A phenylalanine sits just where a helix gives way to a loop in the target, a gene transfer agent family protein from Asticcacaulis. The binder is a nanobody, with binding loops CDR1, CDR2 and CDR3. All structures and binding outcomes here are computed, not measured.

Target: MTIKARGGDFVTIDGGKHAVLLTLRGLAAVEDESGFNGVDEIAVAVLNAHVKTFNRLLVECLVDGGLEREAATVLNVSSAEFQAAFQVVKTLVMQLFPKKAGAGGGEKVRKTPGATSGPTG

Starting nanobody: EVQLVESGGGLVQTGGSLRLSCTASGSISSFKFMGWYRQVPGTQYELVAGILKSGSTIYEDSVKGRFTISRDNAKNTLYLQMNSLKPEDTGMYYCAGSKLLFTLGSWGQGTQVTVSS

A model of the two together, with the target as the first chain:
């Protein structure tokens, strides 16, 4: 099962491409290590670029993506790599927010089908 | 189930301001998350601004510094103050609330915001 099929993505850190996967396990691990009271507060902190919370969540996402924990904790993220990695994780975190019923999956753009009332012959 | 109704949309010129309101049919105090979403026809809904029960807020990058979200639990109302409006802010704006992330939320019917050049 590919990382994309599991709802994950990839980041580039220290020149290496790494799988990331956002899970309830990872969110719970960040919750346990932080002063945040709930997954929703963690999500908002990450989206607001709270660097400490982002780094903790990135480590958990890398581990769930298959990287050994020790390696995940010592990865060196340059400022350029940080921005790209942040955008990837931000996209994953945005999927935690409410969705409207009946919204199509997967597509970014959807056109409304034309209403037709055909004549009968 | 709590019903949400948006108001305050309209036509405004670039640089103008609008204040959107979202009034609930019941208490919003149980919503851990409330937010404003917008959609341009043929696109996905995007979160414009969100607010947690704790008061923590989040804004889409393109609206930071221009829009302000607030909630008044006593009045069961969510607000969006929109300043320095740009044509790209044009869209249908929806109010949504939920008790938990990962769930379908309660959604309003939307209010149209149109920003002319």
């Amino acid at each position: 099962m590919t990382i994309k099929a599991r709802g994950g993505d990839f980041v580039t850190i220290d020149g290496g491409k790494h799988a990331v996967l956002l899970t309830l396990r990872g969110l719970a691990a960040v919750e346990d290590e932080s002063g945040f009271n709930g997954v929703d507060e963690i999500a908002v902190a990450v989206l607001n670029a709270h660097v400490k919370t982002f780094n903790r969540l990135l480590v958990e996402c890398l581990v769930d993506g298959g990287l050994e924990r020790e390696a995940a904790t010592v990865l060196n993220v340059s400022s350029a790599e940080f921005q790209a990695a942040f955008q990837v994780v931000k996209t994953l975190v945005m999927q935690l927010f409410p969705k409207k019923a009946g919204a199509g999956g997967g597509e970014k753009v959807r056109k409304t089908p034309g209403a037709t009332s055909g004549p009968t012959g | 189930e709590v019903q949400l109704v948006e108001s305050g949309g309209g036509l405004v010129q670039t640089g103008g301001s609008l204040r959107l309101s979202c009034t609930a049919s019941g208490s919003i105090s149980s919503f851990k998350f409330m937010g404003w979403y917008r959609q341009v026809p043929g696109t996905q809904y995007e979160l414009v601004a969100g607010i947690l029960k704790s008061g923590s807020t989040i804004y889409e990058d393109s609206v930071k510094g221009r829009f302000t979200i607030s909630r008044d639990n006593a009045k069961n109302t969510l607000y969006l103050q929109m300043n320095s409006l740009k044509p790209e802010d044009t869209g249908m704006y929806y109010c949504a609330g939920s008790k938990l992330l990962f769930t379908l939320g309660s959604w309003g019917q939307g209010t149209q915001v149109t920003v002319s050049s």

Numbering runs sequentially along each chain. Every edit is to the binder, and each variant is built on and compared with the working design, the best so far.

Is serine 54 to aspartate, with threonine 103 to aspartate, a gain or a loss for binding? A predicted loss. In CDR2, Ser54 hydrogen-bonds to target Glu41, whereas aspartate brings a like charge beside it. Repulsion may explain why binder Leu52 and Ser56 also let go of Glu41. Position 103 only grazes the target either way.

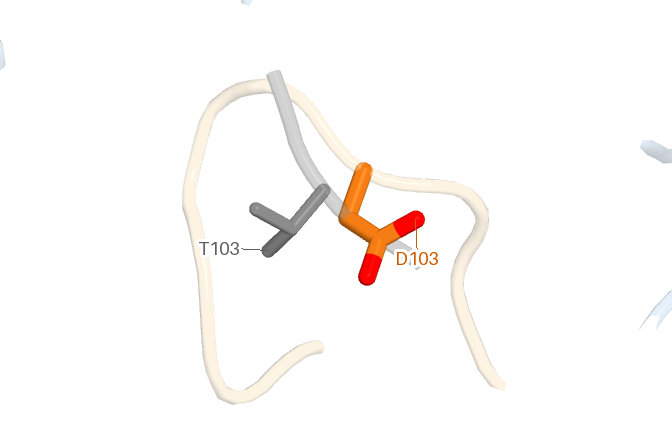
Threonine 103 to aspartate, with old side chains gray, new ones orange and target residues blue, though none is near enough to draw here. Each close-up shows one of several predicted models, with close polar atoms joined by dashes; the text follows the consensus of the predictions, so the two can differ.

Does binding survive threonine 57 to serine and isoleucine 58 to alanine? Yes, predicted binding is about unchanged, and the working design stays. Position 57 bonds to target Asn48 through its backbone, which serine preserves, and even alanine at 58 reaches target Leu47.

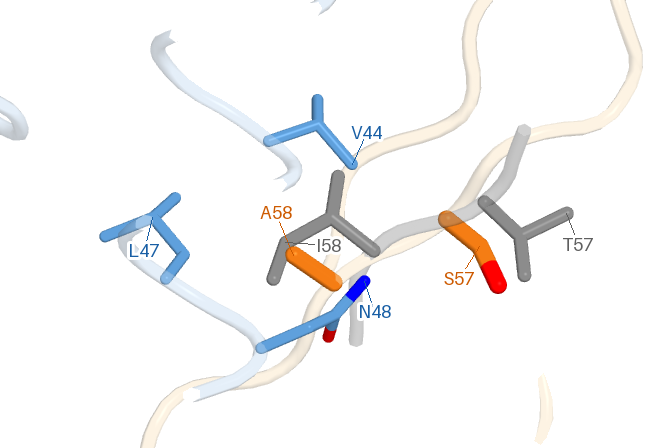
Threonine 57 to serine and isoleucine 58 to alanine, near target Val44, Leu47 and Asn48.

Do isoleucine 58 to threonine and threonine 103 to serine disrupt association? No, they promote it in the model, and both are carried forward. Thr58 still rests against target Leu47, and its hydroxyl allows a new hydrogen bond to target Asn48. Ser103 remains peripheral. The pose shifts, bringing binder Trp107 onto target Pro98 and breaking the salt bridge from binder Asp61 to target Lys90.

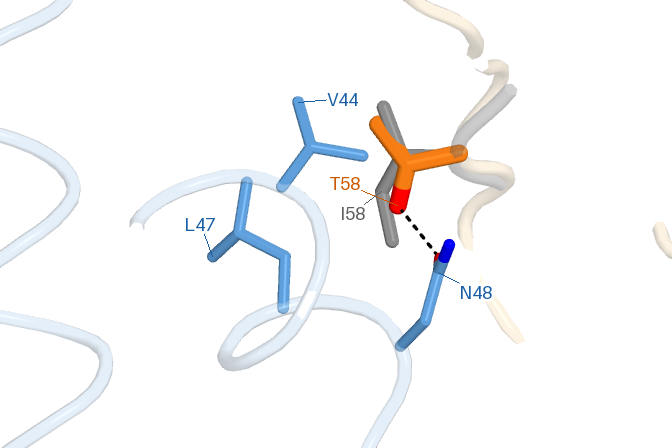
Isoleucine 58 to threonine, beside target Val44, Leu47 and Asn48.

Is affinity lost or gained with lysine 32 to isoleucine, phenylalanine 33 to leucine and leucine 104 to glutamate? Neither, by prediction, so none is kept. In CDR1, Ile32 leans on target Asp40, which lysine now only brushes, and Leu33 still covers target Phe97 and Pro98. Glu104 retains a backbone hydrogen bond with target Lys99, which needs no particular side chain.

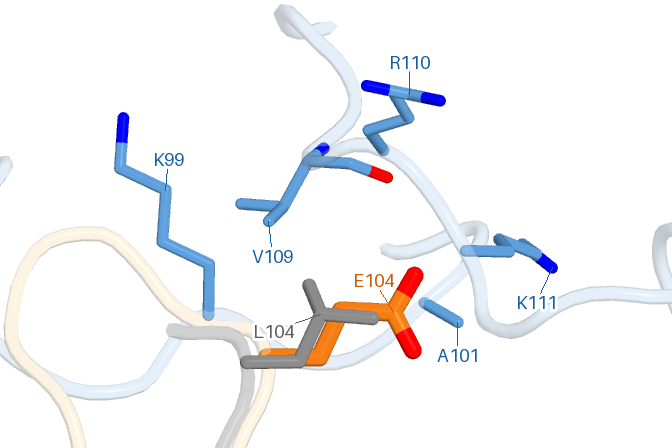
Leucine 104 to glutamate, with target Lys99, Ala101, Val109, Arg110 and Lys111.

Are leucine 52 to phenylalanine, glycine 97 to tyrosine and leucine 104 to isoleucine bad news? Yes, predicted binding suffers badly, and no reliable complex emerges. Binder Leu52 normally nestles against target Asp40, Glu41 and Val44, while Gly97 skims target Pro98. Either new ring could crowd the interface, but neither is tested alone.

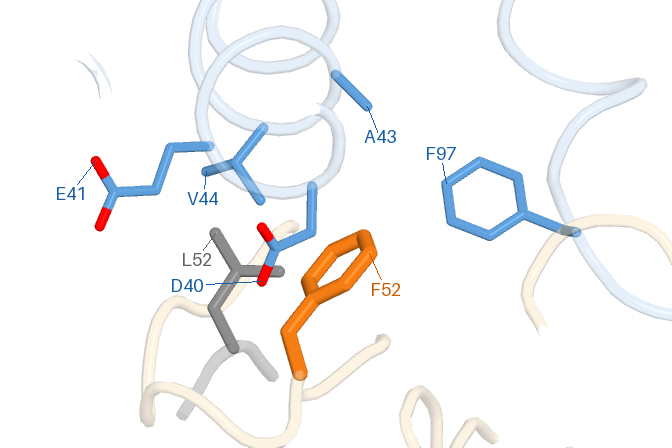
Leucine 52 to phenylalanine, among target Asp40, Glu41, Ala43, Val44 and Phe97.

Should we expect a boost from leucine 101 to phenylalanine, phenylalanine 102 to tryptophan and leucine 104 to isoleucine? No, expect little change, and the working design stands. In CDR3, Phe101 leaves target Val39 but spreads onto Ala43, Leu96, Phe97 and Pro98. Trp102 keeps target Leu24 and Leu96 and adds Val39, while Ile104 trades its backbone bond for side-chain contact. This largely hydrophobic patch seems to tolerate bigger rings without rewarding them.

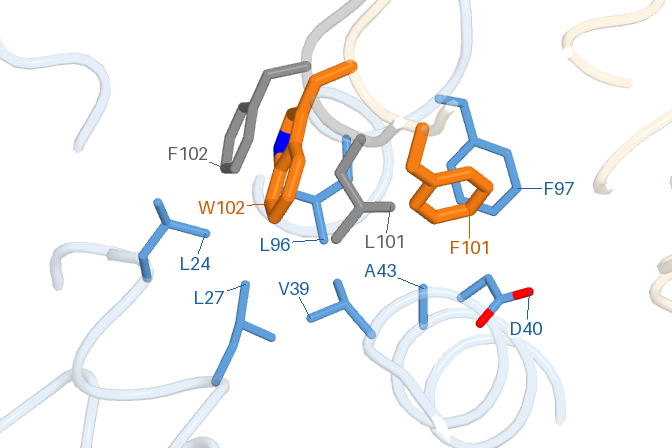
Leucine 101 to phenylalanine and phenylalanine 102 to tryptophan, near target Leu24, Val39, Leu96 and Phe97.

Would you call phenylalanine 33 to methionine, with serine 56 to phenylalanine, a gain or a loss? A large predicted loss, with no dependable pose. Binder Phe33 gives up its ring against target Phe97 and Pro98, and Ser56 its hydroxyl bond to target Glu41. Since leucine was tolerated at 33, the bulk at 56 is the likelier culprit.

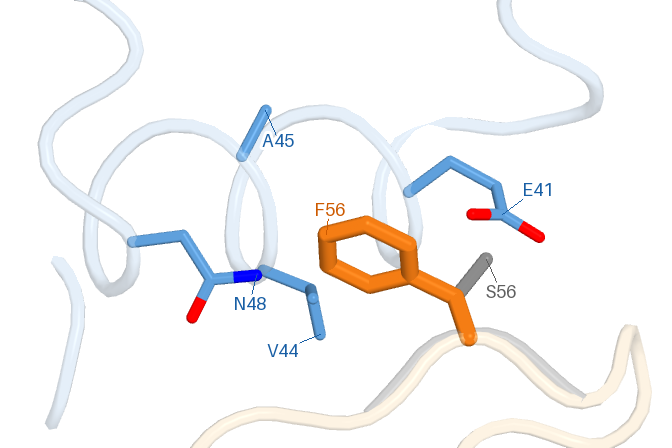
Serine 56 to phenylalanine, laid onto the earlier pose beside target Glu41, Val44, Ala45 and Asn48.

Does binding survive lysine 32 to asparagine, threonine 58 to alanine and phenylalanine 102 to leucine intact? No, it is predicted to weaken. Asn32 gains a hydrogen bond to target Asp40, but Ala58 loses the one to target Asn48. Leu102 still touches target Leu24 and Leu96, though without the backbone bond to Leu96. The losses may together outweigh the gain.

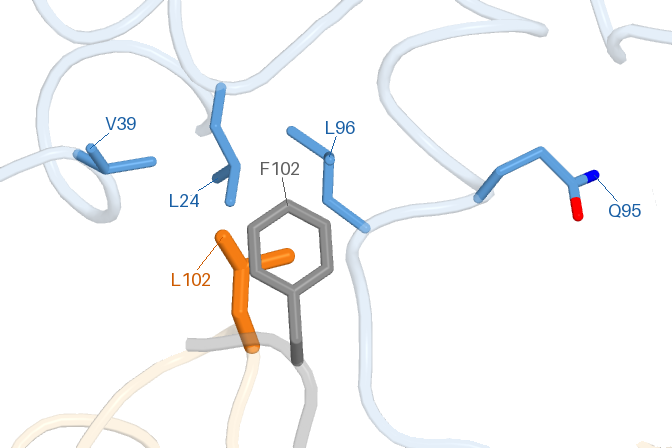
Phenylalanine 102 to leucine, with target Leu24, Val39, Gln95 and Leu96.

Do leucine 52 to phenylalanine, threonine 57 to valine and tyrosine 59 to arginine disrupt association? Yes, severely in the model, which finds no convincing pose. Binder Thr57 and Tyr59 ordinarily lie by target Asn48, one bonded and one grazing it. Phe52 has now accompanied another collapse, suggesting limited room against the target helix.

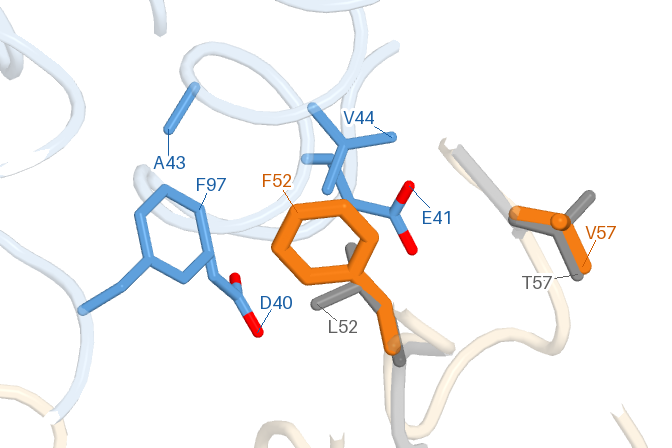
Leucine 52 to phenylalanine and threonine 57 to valine, laid onto the earlier pose near target Asp40, Glu41, Val44 and Phe97.

Does affinity fall or rise with lysine 32 to proline, serine 98 to threonine and leucine 101 to glutamate? Predicted affinity falls sharply. Glu101 keeps target Val39 but leaves Asp40, plausibly repelled by its charge. Pro32 still only brushes target Asp40, and Thr98 still meets target Pro98. As the pose shifts, binder Phe33 and Tyr37 lose their hold on Pro98, and Ser54 its bond to target Glu41.

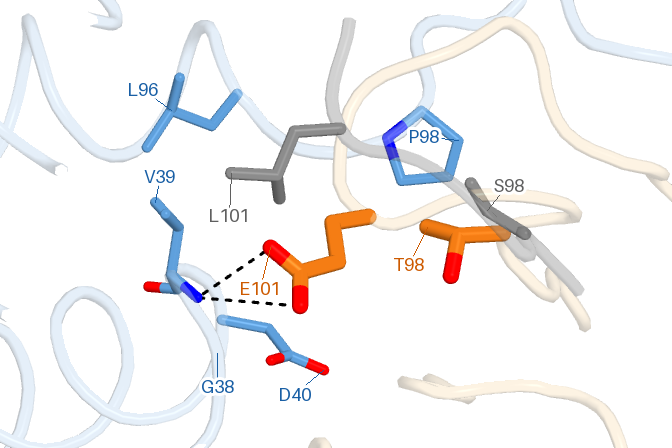
Leucine 101 to glutamate and serine 98 to threonine, near target Val39, Asp40, Leu96 and Pro98.

Do serine 54 to glutamine, serine 56 to tyrosine and threonine 58 to isoleucine spell trouble? Yes, predicted binding drops steeply, leaving no trustworthy pose. Isoleucine merely restores the starting residue, so suspicion falls on replacing the small serines that hydrogen-bond to target Glu41. Longer side chains may not fit there.

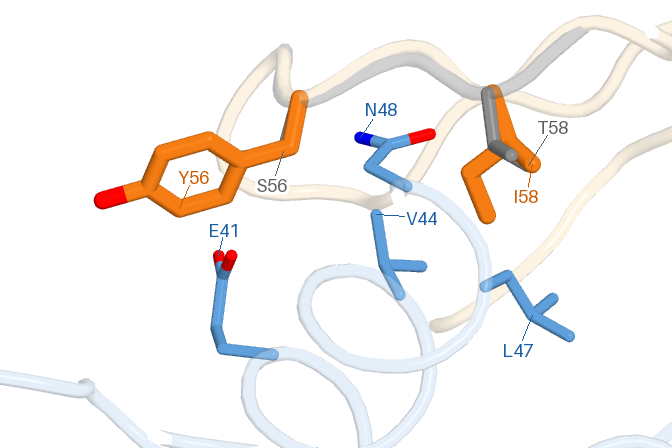
Threonine 58 to isoleucine and serine 56 to tyrosine, laid onto the earlier pose by target Glu41, Val44, Leu47 and Asn48.

Should phenylalanine 33 to tryptophan and serine 98 to tryptophan boost binding? No, expect a decline. Trp33 keeps target Phe97 but loses Pro98, while Trp98 touches both. Binder Tyr37 and Phe102 lose their hydrogen bonds to the target backbone, as though the added bulk pushes the partners out of register.

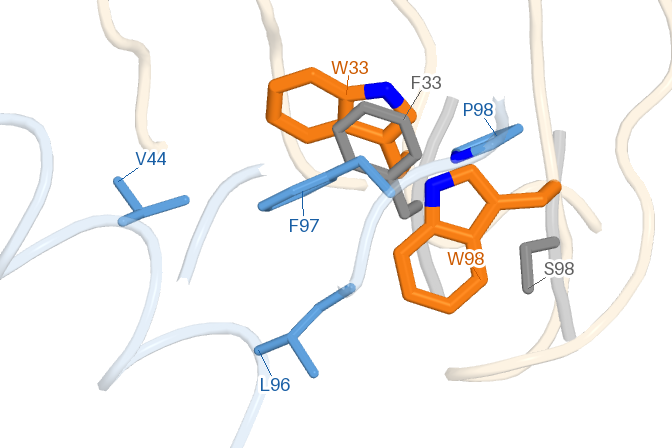
Tryptophans replacing phenylalanine 33 and serine 98, near target Val44, Leu96, Phe97 and Pro98.

Are threonine 58 to valine, lysine 99 to proline and glycine 105 to alanine a gain or a loss? A predicted gain, and all join the working design. Val58 keeps target Leu47 without bonding to Asn48. Ala105 adds a methyl group against target Pro98, which binder Tyr37 now also presses on, although binder Phe102 slips from target Leu96. Position 99 has no steady contact before or after, but proline might stiffen CDR3. No single edit can take the credit.

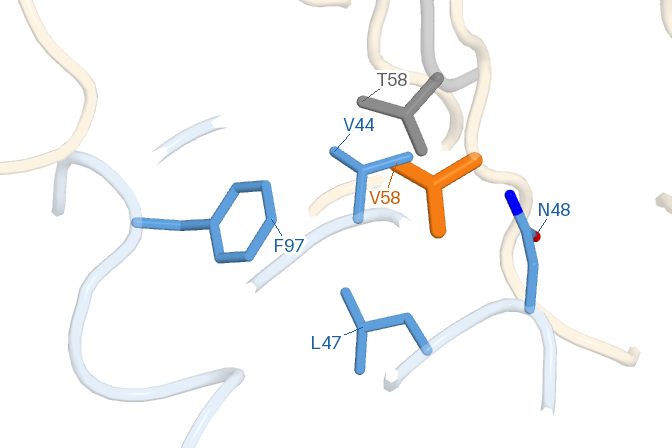
Threonine 58 to valine, with target Val44, Leu47, Asn48 and Phe97.

Does binding survive serine 54 to phenylalanine, threonine 57 to isoleucine and serine 98 to glycine? No, it weakens greatly in the model, and no credible pose remains. Phe54 cannot replace serine's hydrogen bond to target Glu41. The other edits may contribute, by disturbing the backbone bond to target Asn48 or loosening CDR3 beside target Pro98.

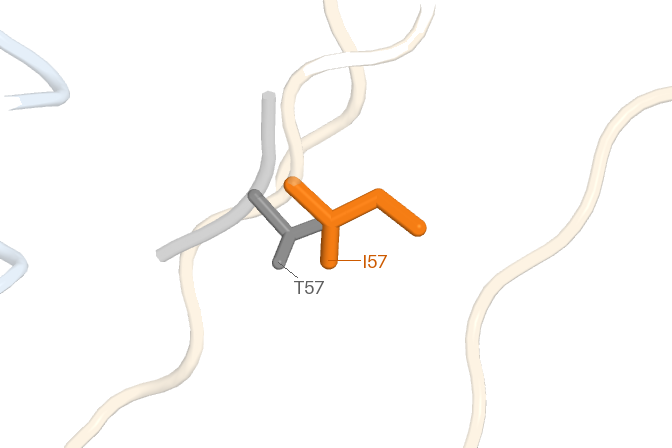
Threonine 57 to isoleucine, with no target residue near enough to draw.

Do lysine 32 to asparagine, serine 54 to asparagine and leucine 104 to glutamate disrupt association? No, predicted association improves, and all are kept. Asn32 turns a glancing contact with target Asp40 into a hydrogen bond. Asn54 both bonds to and lies against target Glu41, though binder Ser56 loses its bond there. Position 104 has no steady contact either way. Short, neutral amides seem to suit these carboxylates, although Asn32 also appeared in a weaker variant.

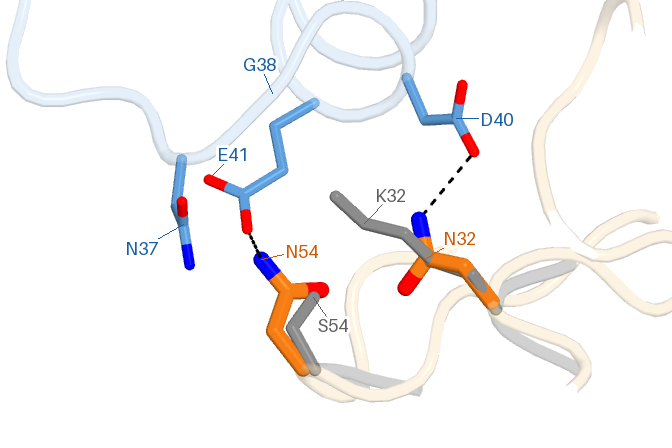
Asparagines replacing serine 54 and lysine 32, beside target Asn37, Gly38, Asp40 and Glu41.

Is affinity lost or gained with asparagine 54 to tyrosine, leucine 101 to phenylalanine and phenylalanine 102 to threonine? Much is lost, by prediction. Tyr54 scarcely reaches target Glu41, though binder Ser56 bonds to it again. Thr102 abandons target Leu24 and Val39 and the backbone bond with Leu96. Phe101 adds target Ala43 but loses the backbone bond to Asp40. Since Phe101 was tolerated earlier, positions 54 and 102 look more responsible.

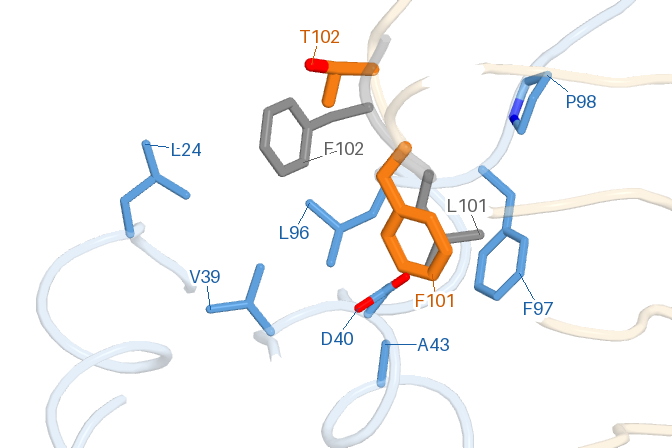
Leucine 101 to phenylalanine and phenylalanine 102 to threonine, near target Leu24, Val39, Asp40, Leu96 and Phe97.

The best design carries Asn32, Asn54, Val58, Pro99, Ser103, Glu104 and Ala105. Its interface is confidently modelled, and its predicted binding is far better than the start's.

Final nanobody: EVQLVESGGGLVQTGGSLRLSCTASGSISSFNFMGWYRQVPGTQYELVAGILKNGSTVYEDSVKGRFTISRDNAKNTLYLQMNSLKPEDTGMYYCAGSPLLFSEASWGQGTQVTVSS

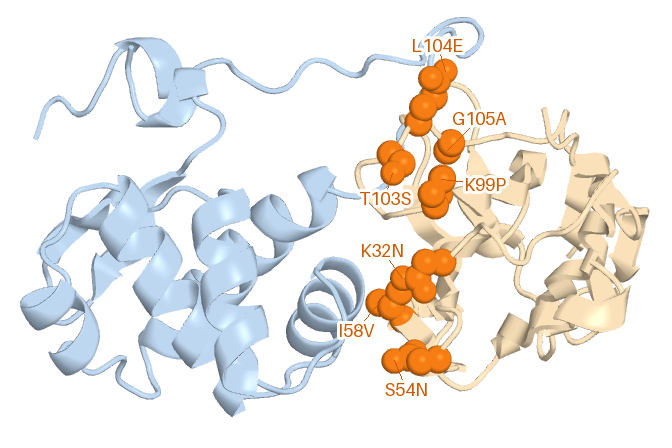
The final complex, with the target pale blue, the binder pale orange and side chains that differ from the start as orange spheres.

At target Asp40 and Glu41, the predictions favor compact, neutral hydrogen-bond donors: asparagine at binder positions 32 and 54, with Leu52 and Ser56 alongside. At target Phe97 and Pro98, they favor close hydrophobic cover from binder Phe33, Tyr37, Leu47, Ala105 and Trp107. Binder position 101 suits a hydrophobic side chain, and 102 an aromatic one against target Leu24 and Val39. Valine serves at binder position 58 against target Leu47, next to the backbone bond from Thr57 to target Asn48.

The predictions discourage negative charge at binder positions 54 and 101, rings at 52, 54 and 56, paired tryptophans at 33 and 98, and a smaller residue at 102. Because the edits came in groups, each preference remains an inference.